# Mutational analysis of a nanobody designed against an acyl carrier protein

The target is an acyl carrier protein from Streptomyces.

Target sequence: MSQKAVTLSSDEILARVRVIVAEELELEDEPAAVDPSARFVEDFDADSLALIQILARIDKELTISVPVEEAENLVDLRTLADHVIALAGAERV

Starting nanobody, numbered sequentially along the chain: QLQLVESGGGLVQAGGSMRLSCAASRNIFGAYVGWHRQAPGKQRELVAKIVGSRTDYADSVKGRFTISRDNTKNTVYLQMNSLKVEDTAVYYCAADTYIDDVTYWGQGTQVTVSS

Computed backbone of the complex, before any changes:
């Protein structure tokens, strides 16, 4: 492809990930208010289906594919959002 | 907020091996993590980086150094084999986390390769 595609900024990716998490876990908090250190399973009672759906929506909506073997390490919004942004972004220093 | 502590440095003879550790005070799986080094009188340079399971290396260390992680210990490693005198430097661990909007650095660990 000779033209660079328009890509989402890190802020836009974070905002979209917050919405996906809040919706799939049926959280009462506004997406912007979700505690990034609260654990999906332990603090929000997420099950494995919800976690799979979160990753599937990120793939579908953001075109960012998180390898399934990494899912067990994405335990809260912080680890998930940082990882999705890192996978989407260019090299950082 | 996030502390990184390097360890494992020291004196080693050329041709030898050494493993550095970077222990994080919390889960950093999602972060971009890099090993950097700074030799006397030189600019700090990226040596190896890891994001999730993806790794990349500076040309000068490719084939000799391996970055890896143990997520149960929040620790990233740098295995250094076939060490050369020019690998002598202070080695730093760095982690970039977007949510915190900052790069965290360790204090560094000295690696000295003698001939």
């Amino acid at each position: 492809m000779s033209q660079k595609a328009v890509t989402l900024s890190s802020d836009e990716i974070l905002a979209r990930v917050r919405v996906i998490v809040a919706e799939e876990l049926e959280l009462e908090d506004e997406p912007a208010a979700v505690d990034p250190s609260a654990r999906f399973v332990e603090d929000f009672d997420a099950d494995s289906l919800a976690l799979i759906q979160i990753l599937a929506r990120i793939d579908k909506e953001l075109t960012i594919s998180v390898p399934v073997e990494e899912a067990e390490n994405l335990v809260d919004l912080r680890t998930l959002a940082d990882h999705v942004i890192a996978l989407a972004g260019a090299e950082r220093v | 907020q996030l502390q990184l502590v390097e360890s494992g440095g020291g004196l080693v003879q050329a041709g030898g091996s050494m493993r550095l550790s970077c222990a994080a005070s919390r889960n950093i799986f999602g972060a971009y993590v890099g090993w950097h080094r700074q030799a006397p009188g030189k600019q700090r340079e990226l040596v190896a980086k890891i994001v999730g399971s993806r790794t990349d290396y500076a040309d000068s260390v490719k084939g000799r150094f391996t970055i890896s992680r143990d997520n149960t210990k929040n620790t990233v490693y740098l295995q250094m084999n076939s060490l050369k005198v020019e690998d002598t430097a202070v080695y730093y661990c760095a982690a970039d986390t977007y949510i915190d909007d900052v790069t965290y650095w360790g204090q560094g660990t000295q690696v000295t390769v003698s001939s």

All structures and outcomes described here are computational predictions, and none has been tested experimentally.

## Y32D + T97R

Predicted binding of the target after Y32D + T97R deteriorates sharply. In the starting nanobody, Y32 in CDR1 rests against target R92, and T97 in CDR3 grazes target D82. The mutant cannot be placed reliably on the target, leaving it unclear which new charge is harmful. The starting design remains the baseline.

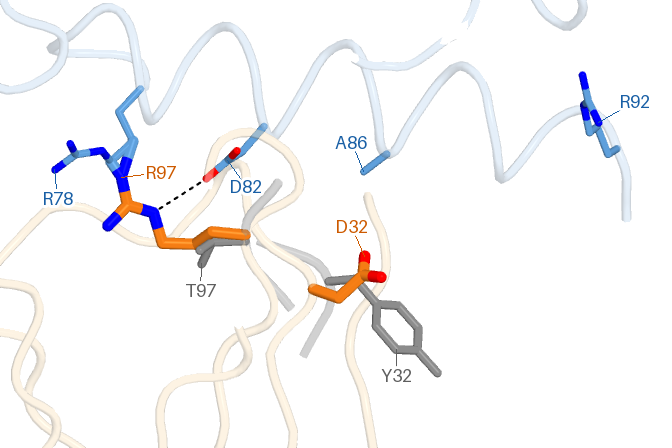
Close-up of Y32D + T97R, with old side chains in gray, new ones in orange and target R78, D82, A86 and R92 in blue. Each close-up shows one of several predicted models, with close polar atoms joined by dashes; the text goes by what most predictions agree on, which may be fewer bonds.

## F29A + I99M

The affinity computed for F29A + I99M shows no real departure from the baseline. In CDR1, F29 lies across target E70, N73, L74 and H83, whereas alanine reaches only N73. In CDR3, methionine keeps the contacts of I99 with target L14, R78 and D82 and extends to P36. Binder N27 also gains a hydrogen bond to the backbone of target N73. These gains may offset the lost aromatic surface, and neither mutation is kept.

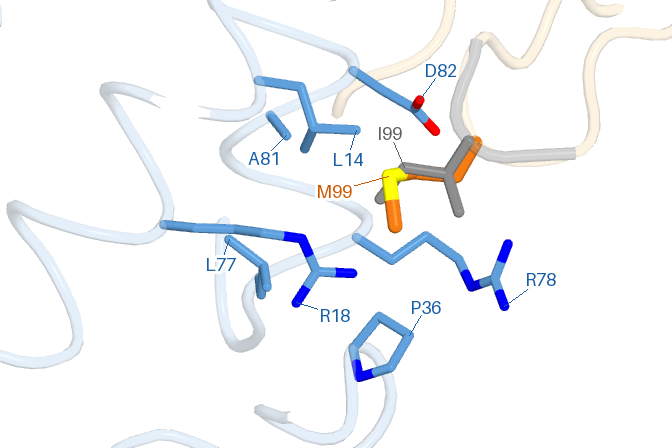
I99M beside target L14, P36, R78 and D82.

## I99F + D100E

The mutant I99F + D100E, modelled against the target, shows a gain in affinity. Phenylalanine preserves the packing on target L14 and R78 and the backbone hydrogen bond to D82, while also reaching P36 and L77. Next to it in CDR3, glutamate maintains the salt bridge to target R78, although binder N27 loosens from target T79. Fuller coverage of a largely hydrophobic patch is a plausible cause, but the mutations are not tested separately here. Both enter the baseline.

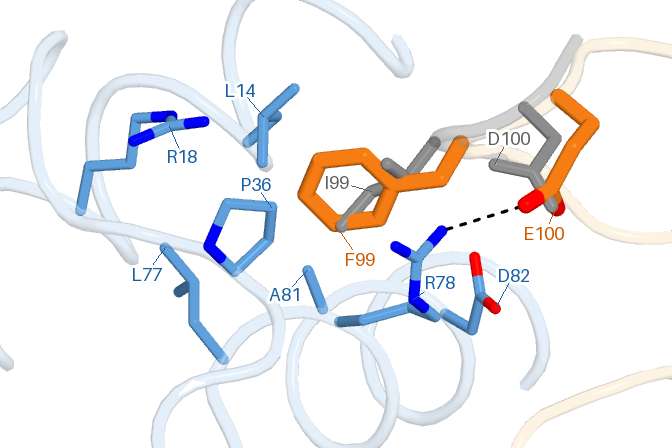
I99F + D100E with target L14, P36, L77, R78 and D82.

## D96N

The nanobody carrying D96N underperforms the baseline in predicted binding and is set aside. Aspartate and asparagine at this CDR3 position both make only glancing contact with target R92, so the contacts do not explain the decline. Removing a negative charge near that arginine may weaken a longer-range attraction.

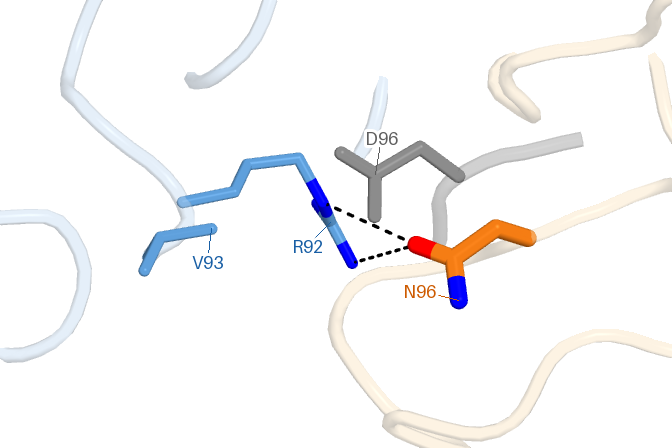
D96N near target R92 and V93.

## N27D

Modelled binding after N27D remains comparable to that of the baseline. Either side chain at this CDR1 position only skims target N73, V75 and T79, and the added charge finds no partner, which may be why it matters little. Asparagine is retained.

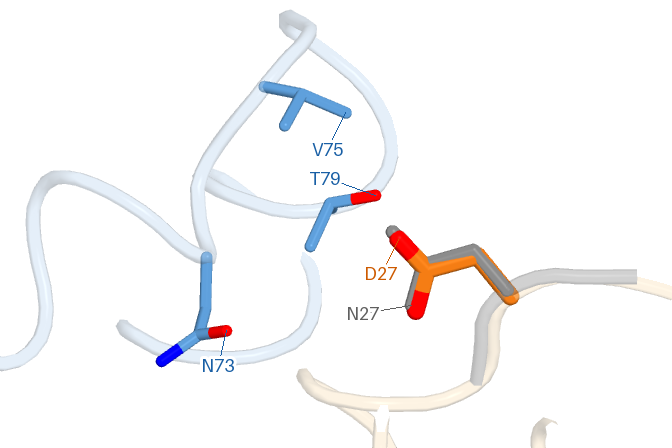
N27D alongside target N73, V75 and T79.

## R26K + Y32I

For R26K + Y32I, predicted affinity stays about level with the baseline. Binder R26 sits close to the similarly charged target R78, whereas lysine makes no persistent contact. Further along CDR1, isoleucine rests on target A86, as tyrosine does in the baseline. Any relief of repulsion brings no apparent net benefit, and the pair is not carried forward.

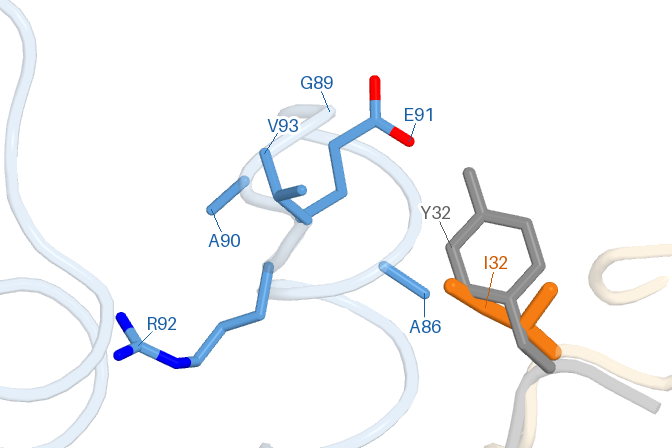
Y32I facing target A86, A90, E91 and R92.

## G30H + Y98R

The mutant G30H + Y98R shows a large loss in computed affinity. In the baseline, G30 of CDR1 lies lightly against target T79, D82, H83 and A86, while Y98 of CDR3 packs against target I85 and hydrogen-bonds through its backbone to D82. No dependable complex emerges for the mutant, which is discarded. Crowding at position 30 or a charge on the hydrophobic I85 surface could each be responsible.

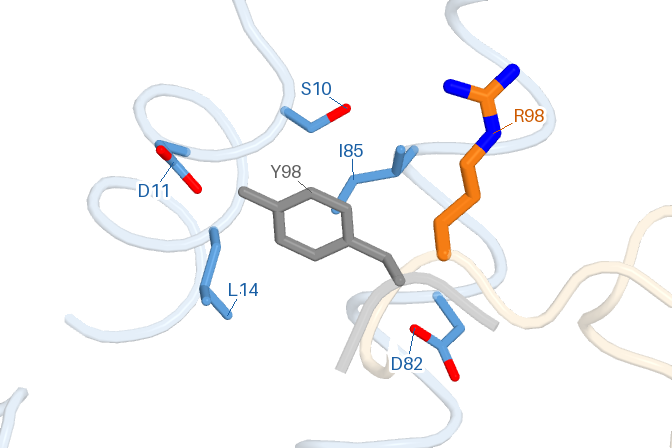
Y98R with target S10, D11, L14, D82 and I85.

## G30E

With G30E alone, the nanobody is predicted to bind far less well than the baseline. Glycine allows CDR1 to approach the target helix bearing T79, D82 and H83, whereas the glutamate mutant has no well-defined binding mode. There is probably little room for a side chain, and a carboxylate could also be repelled by target D82. Glycine stays.

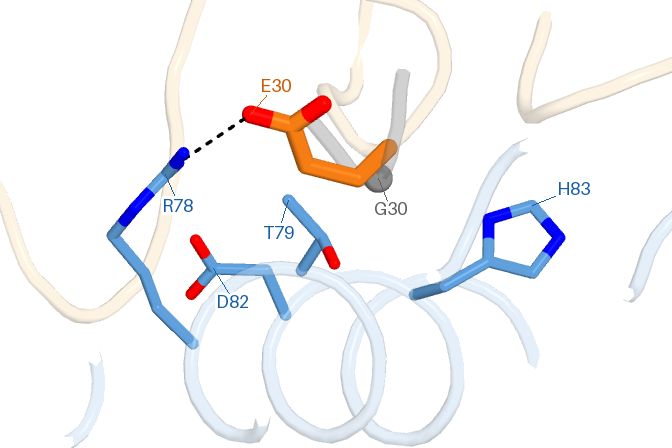
G30E against target R78, T79, D82 and H83.

## R54Y

Predicted binding after R54Y is essentially unchanged. R54 in CDR2 has no lasting contact with the target, and tyrosine merely brushes target A90. The position appears too peripheral for this exchange to matter, and the baseline stands.

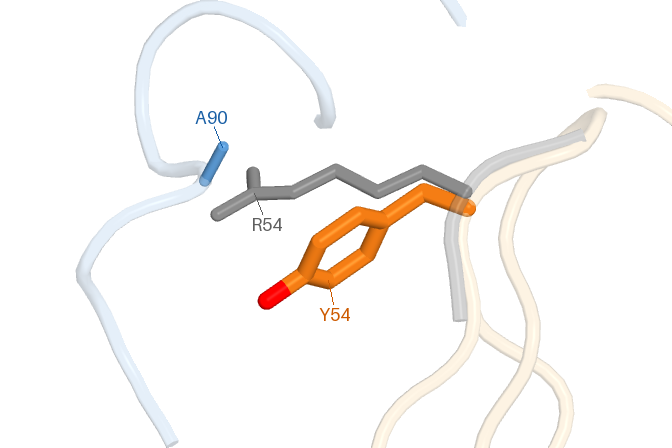
R54Y near target A90.

## G30K + F99Y

The affinity modelled for G30K + F99Y marks a steep decline from the baseline. The mutant yields no credible complex and is dropped. Lysine adds bulk where binder G30 approaches the target helix, and tyrosine adds a hydroxyl to the ring lying among target L14, P36, L77 and R78. The effect of F99Y cannot be separated, but losses accompanying histidine, glutamate and lysine at position 30 suggest a problem of size more than charge.

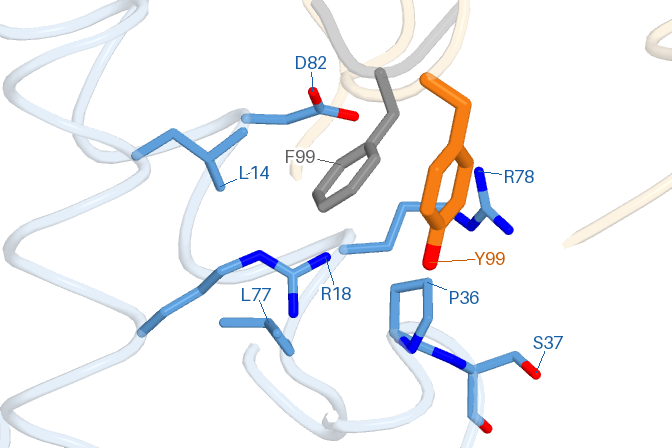
F99Y laid onto the earlier design's pose, with target L14, P36, L77 and R78.

## Y32P

Assessed against the target, the Y32P mutant gives a gain in predicted affinity. Proline keeps this CDR1 position against target A86 and adds packing with E91. Elsewhere, binder K49 forms a salt bridge with target E91, binder D96 hydrogen-bonds to the backbone of target R92, and binder N27 settles back onto target T79. Proline restricts backbone motion and may hold the loop in a shape that suits the target's C-terminal end. Y32P joins the baseline.

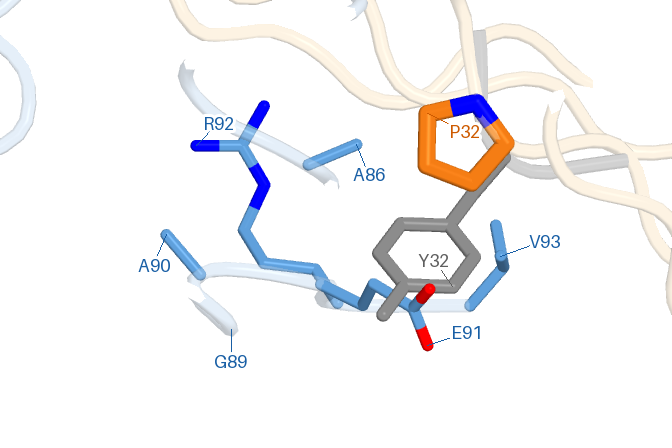
Y32P beside target A86, A90, E91 and R92.

## S53Y + Y98F

The nanobody carrying S53Y + Y98F outperforms the baseline in modelled binding. In CDR2, S53 offers only a backbone hydrogen bond to target E70. Tyrosine keeps it, lays its ring against target E69 and E70, and hydrogen-bonds to N73.

In CDR3, phenylalanine gives up the hydrogen bonds of Y98 to the backbone of target A90 and E91, along with packing on R92. It retains the backbone bond to target D82 and still covers D82, I85, A86 and A90, a mostly nonpolar surface that may not need a hydroxyl. The contributions cannot be apportioned, and both mutations are carried forward.

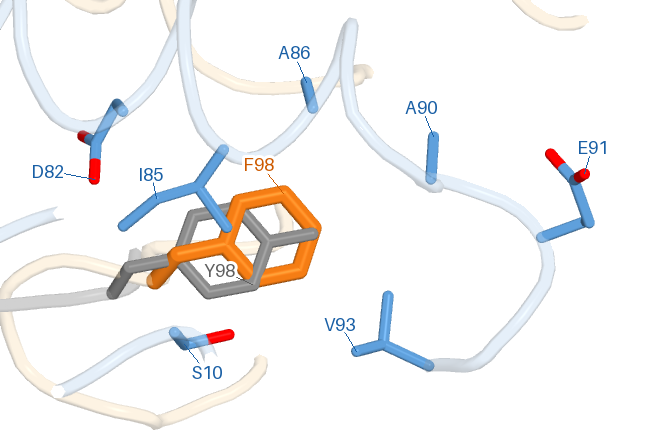
Y98F with target D82, I85, A86, A90 and E91.

## R26Q + F99Q

Computed binding after R26Q + F99Q deteriorates greatly. Glutamine at binder position 26 removes a positive charge near target R78 but also most of the packing there. At position 99, glutamine still meets target L14 and R78, yet loses P36, L77, A81 and the backbone hydrogen bond to D82. The salt bridge from binder E100 to target R78 disappears too. A polar side chain probably anchors CDR3 poorly in this patch, though R26Q may contribute. Neither is kept.

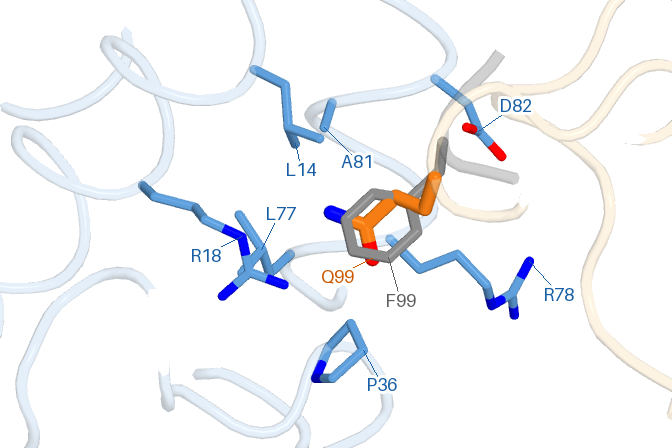
F99Q among target L14, P36, L77, R78, A81 and D82.

## F29R + G52H

Predicted affinity for F29R + G52H falls far below the baseline. Binder F29 normally covers target E70, N73 and L74, and G52 in CDR2 lies just within reach of target E70 and H83. The mutant has no trustworthy placement, so the loss of the ring cannot be distinguished from crowding by histidine. The baseline is unchanged.

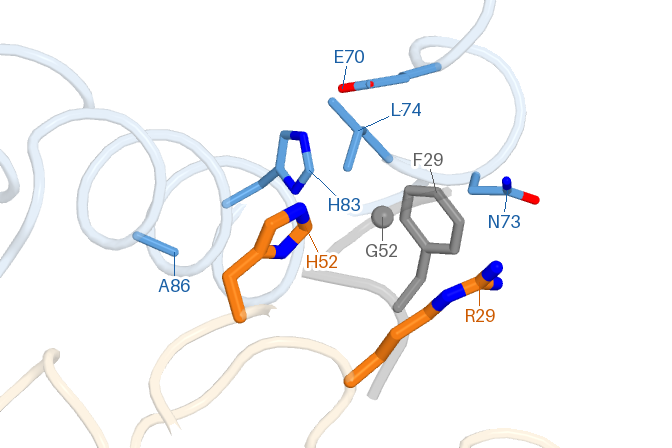
F29R + G52H with target E70, N73, L74 and H83.

## F29R

The single mutant F29R shows a large loss in modelled affinity and is rejected. Again no reliable complex is obtained, so arginine is sufficient for the disruption without G52H. Because alanine is tolerated here, at least alongside I99M, the likelier cause is a long, charged side chain near target L74, more than the absence of the ring.

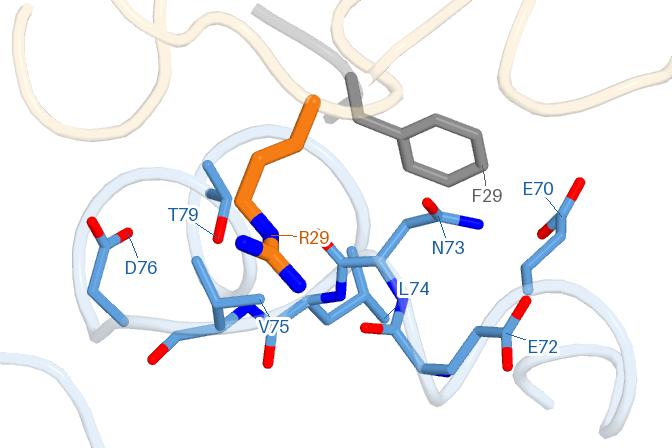
F29R superimposed on the earlier design's pose, with target E70, N73 and L74.

## E100D

The nanobody carrying E100D roughly matches the baseline in predicted binding. Either acid at this CDR3 position forms the salt bridge with target R78, so side-chain length seems unimportant. This reversion also suggests that I99F supplies most of the earlier gain from I99F + D100E. Glutamate remains in place.

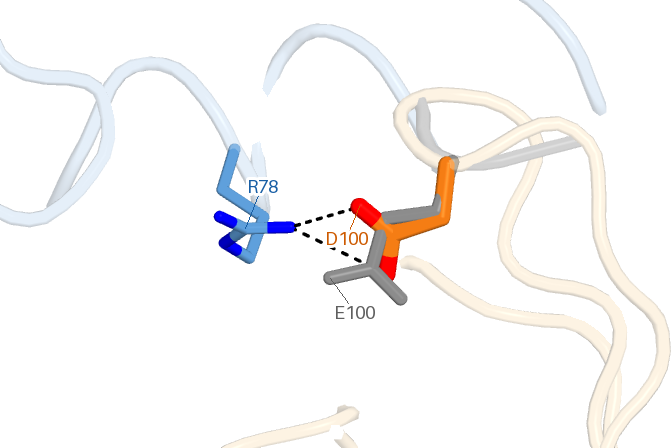
E100D opposite target R78.

## G52L + F98I

Binding after G52L + F98I is predicted to weaken severely. Leucine adds bulk where binder G52 approaches target E70 and H83, and isoleucine replaces the flat ring spanning target D82, I85, A86 and A90. Either could spoil the fit, but without a convincing bound structure the cause is unresolved. Both are discarded.

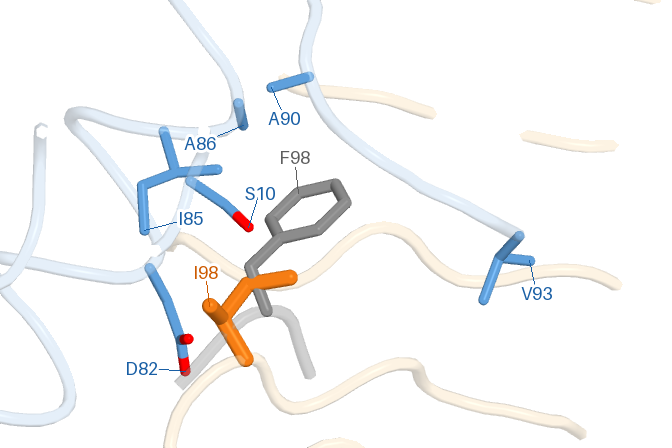
F98I beside target D82, I85, A86 and A90.

## F29R + F98M

The affinity computed for F29R + F98M drops far below the baseline. The nanobody shifts on the target, and R29 finds no stable partner. Methionine keeps target I85 and A86 but loses A90 and D82, including the backbone hydrogen bond. Binder P32 gains packing with target A90 and V93, and binder K49 bonds to the A90 backbone, while binder R26 and N27 leave target R78 and T79. Since F29R is very damaging alone, the cost of F98M is unknown. Neither is adopted.

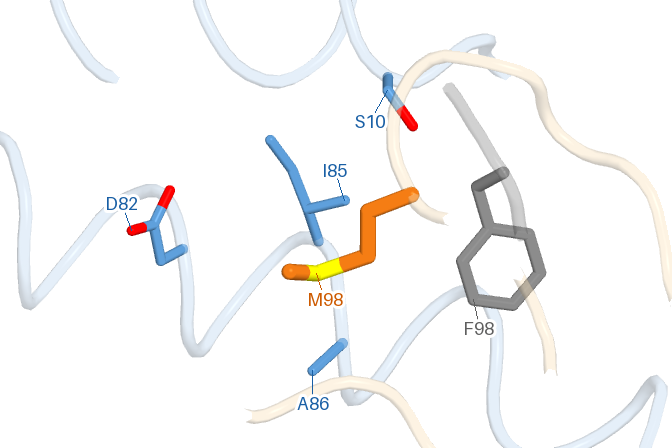
F98M with target D82, I85 and A86, the old binder laid onto the new pose.

## P32Y + E100D

The mutant P32Y + E100D shows a loss in predicted affinity and is not retained. Where proline rests only on target A86, tyrosine packs against A86, A90 and V93 and hydrogen-bonds to the backbone of A86 and A90. However, binder N27 leaves target T79, and binder G30 loses a backbone hydrogen bond to target H83. E100D preserves its salt bridge and is neutral alone, which points to P32Y. The seating of CDR1 as a whole appears to outweigh extra local contacts.

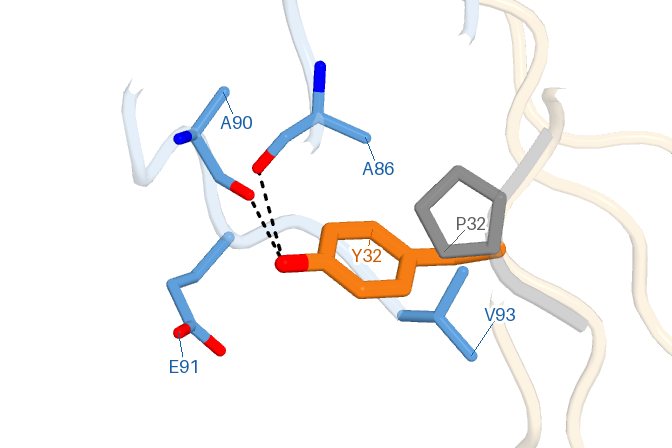
P32Y facing target A86, A90, E91 and V93.

## The final design: Y32P + S53Y + Y98F + I99F + D100E

The best design overall has a confidently modelled interface and is predicted to bind far better than the starting nanobody.

Final sequence: QLQLVESGGGLVQAGGSMRLSCAASRNIFGAPVGWHRQAPGKQRELVAKIVGYRTDYADSVKGRFTISRDNTKNTVYLQMNSLKVEDTAVYYCAADTFFEDVTYWGQGTQVTVSS

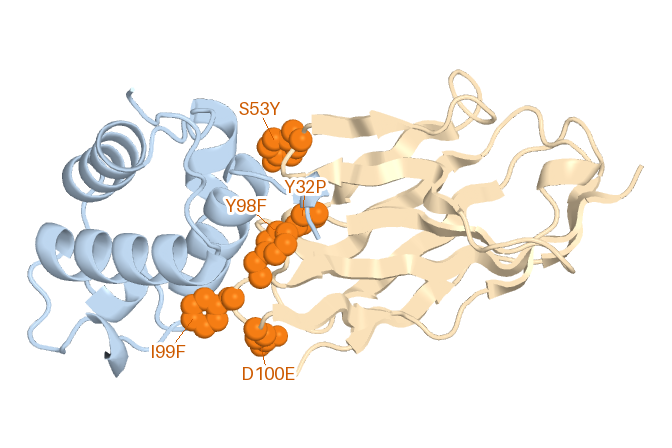
The whole final complex, with the target in pale blue, the binder in pale orange and side chains that differ from the start as orange spheres.

The predictions favor a binder that grips the target helix around D82 with aromatic residues in CDR3. Binder F99 fills the patch formed by target L14, P36, L77, R78 and A81, binder F98 covers target I85, A86 and A90, and both hydrogen-bond through their backbones to target D82. Either acid at binder position 100 pairs with target R78, and aspartate is preferred to asparagine at 96.

In CDR1, the favored arrangement has F29 against target E70, N73 and L74, glycine at 30 so that the backbone can bond to target H83, and proline at 32 on target A86. In CDR2, tyrosine at 53, tested only together with Y98F, extends the interface across target E69, E70 and N73.

The clearest things to avoid are arginine at binder position 29 and large or charged side chains at 30. Bulk at 52, aspartate at 32, arginine at 97, nonaromatic residues at 98 and more polar ones at 99 also appear disfavored, although that evidence comes only from double mutants.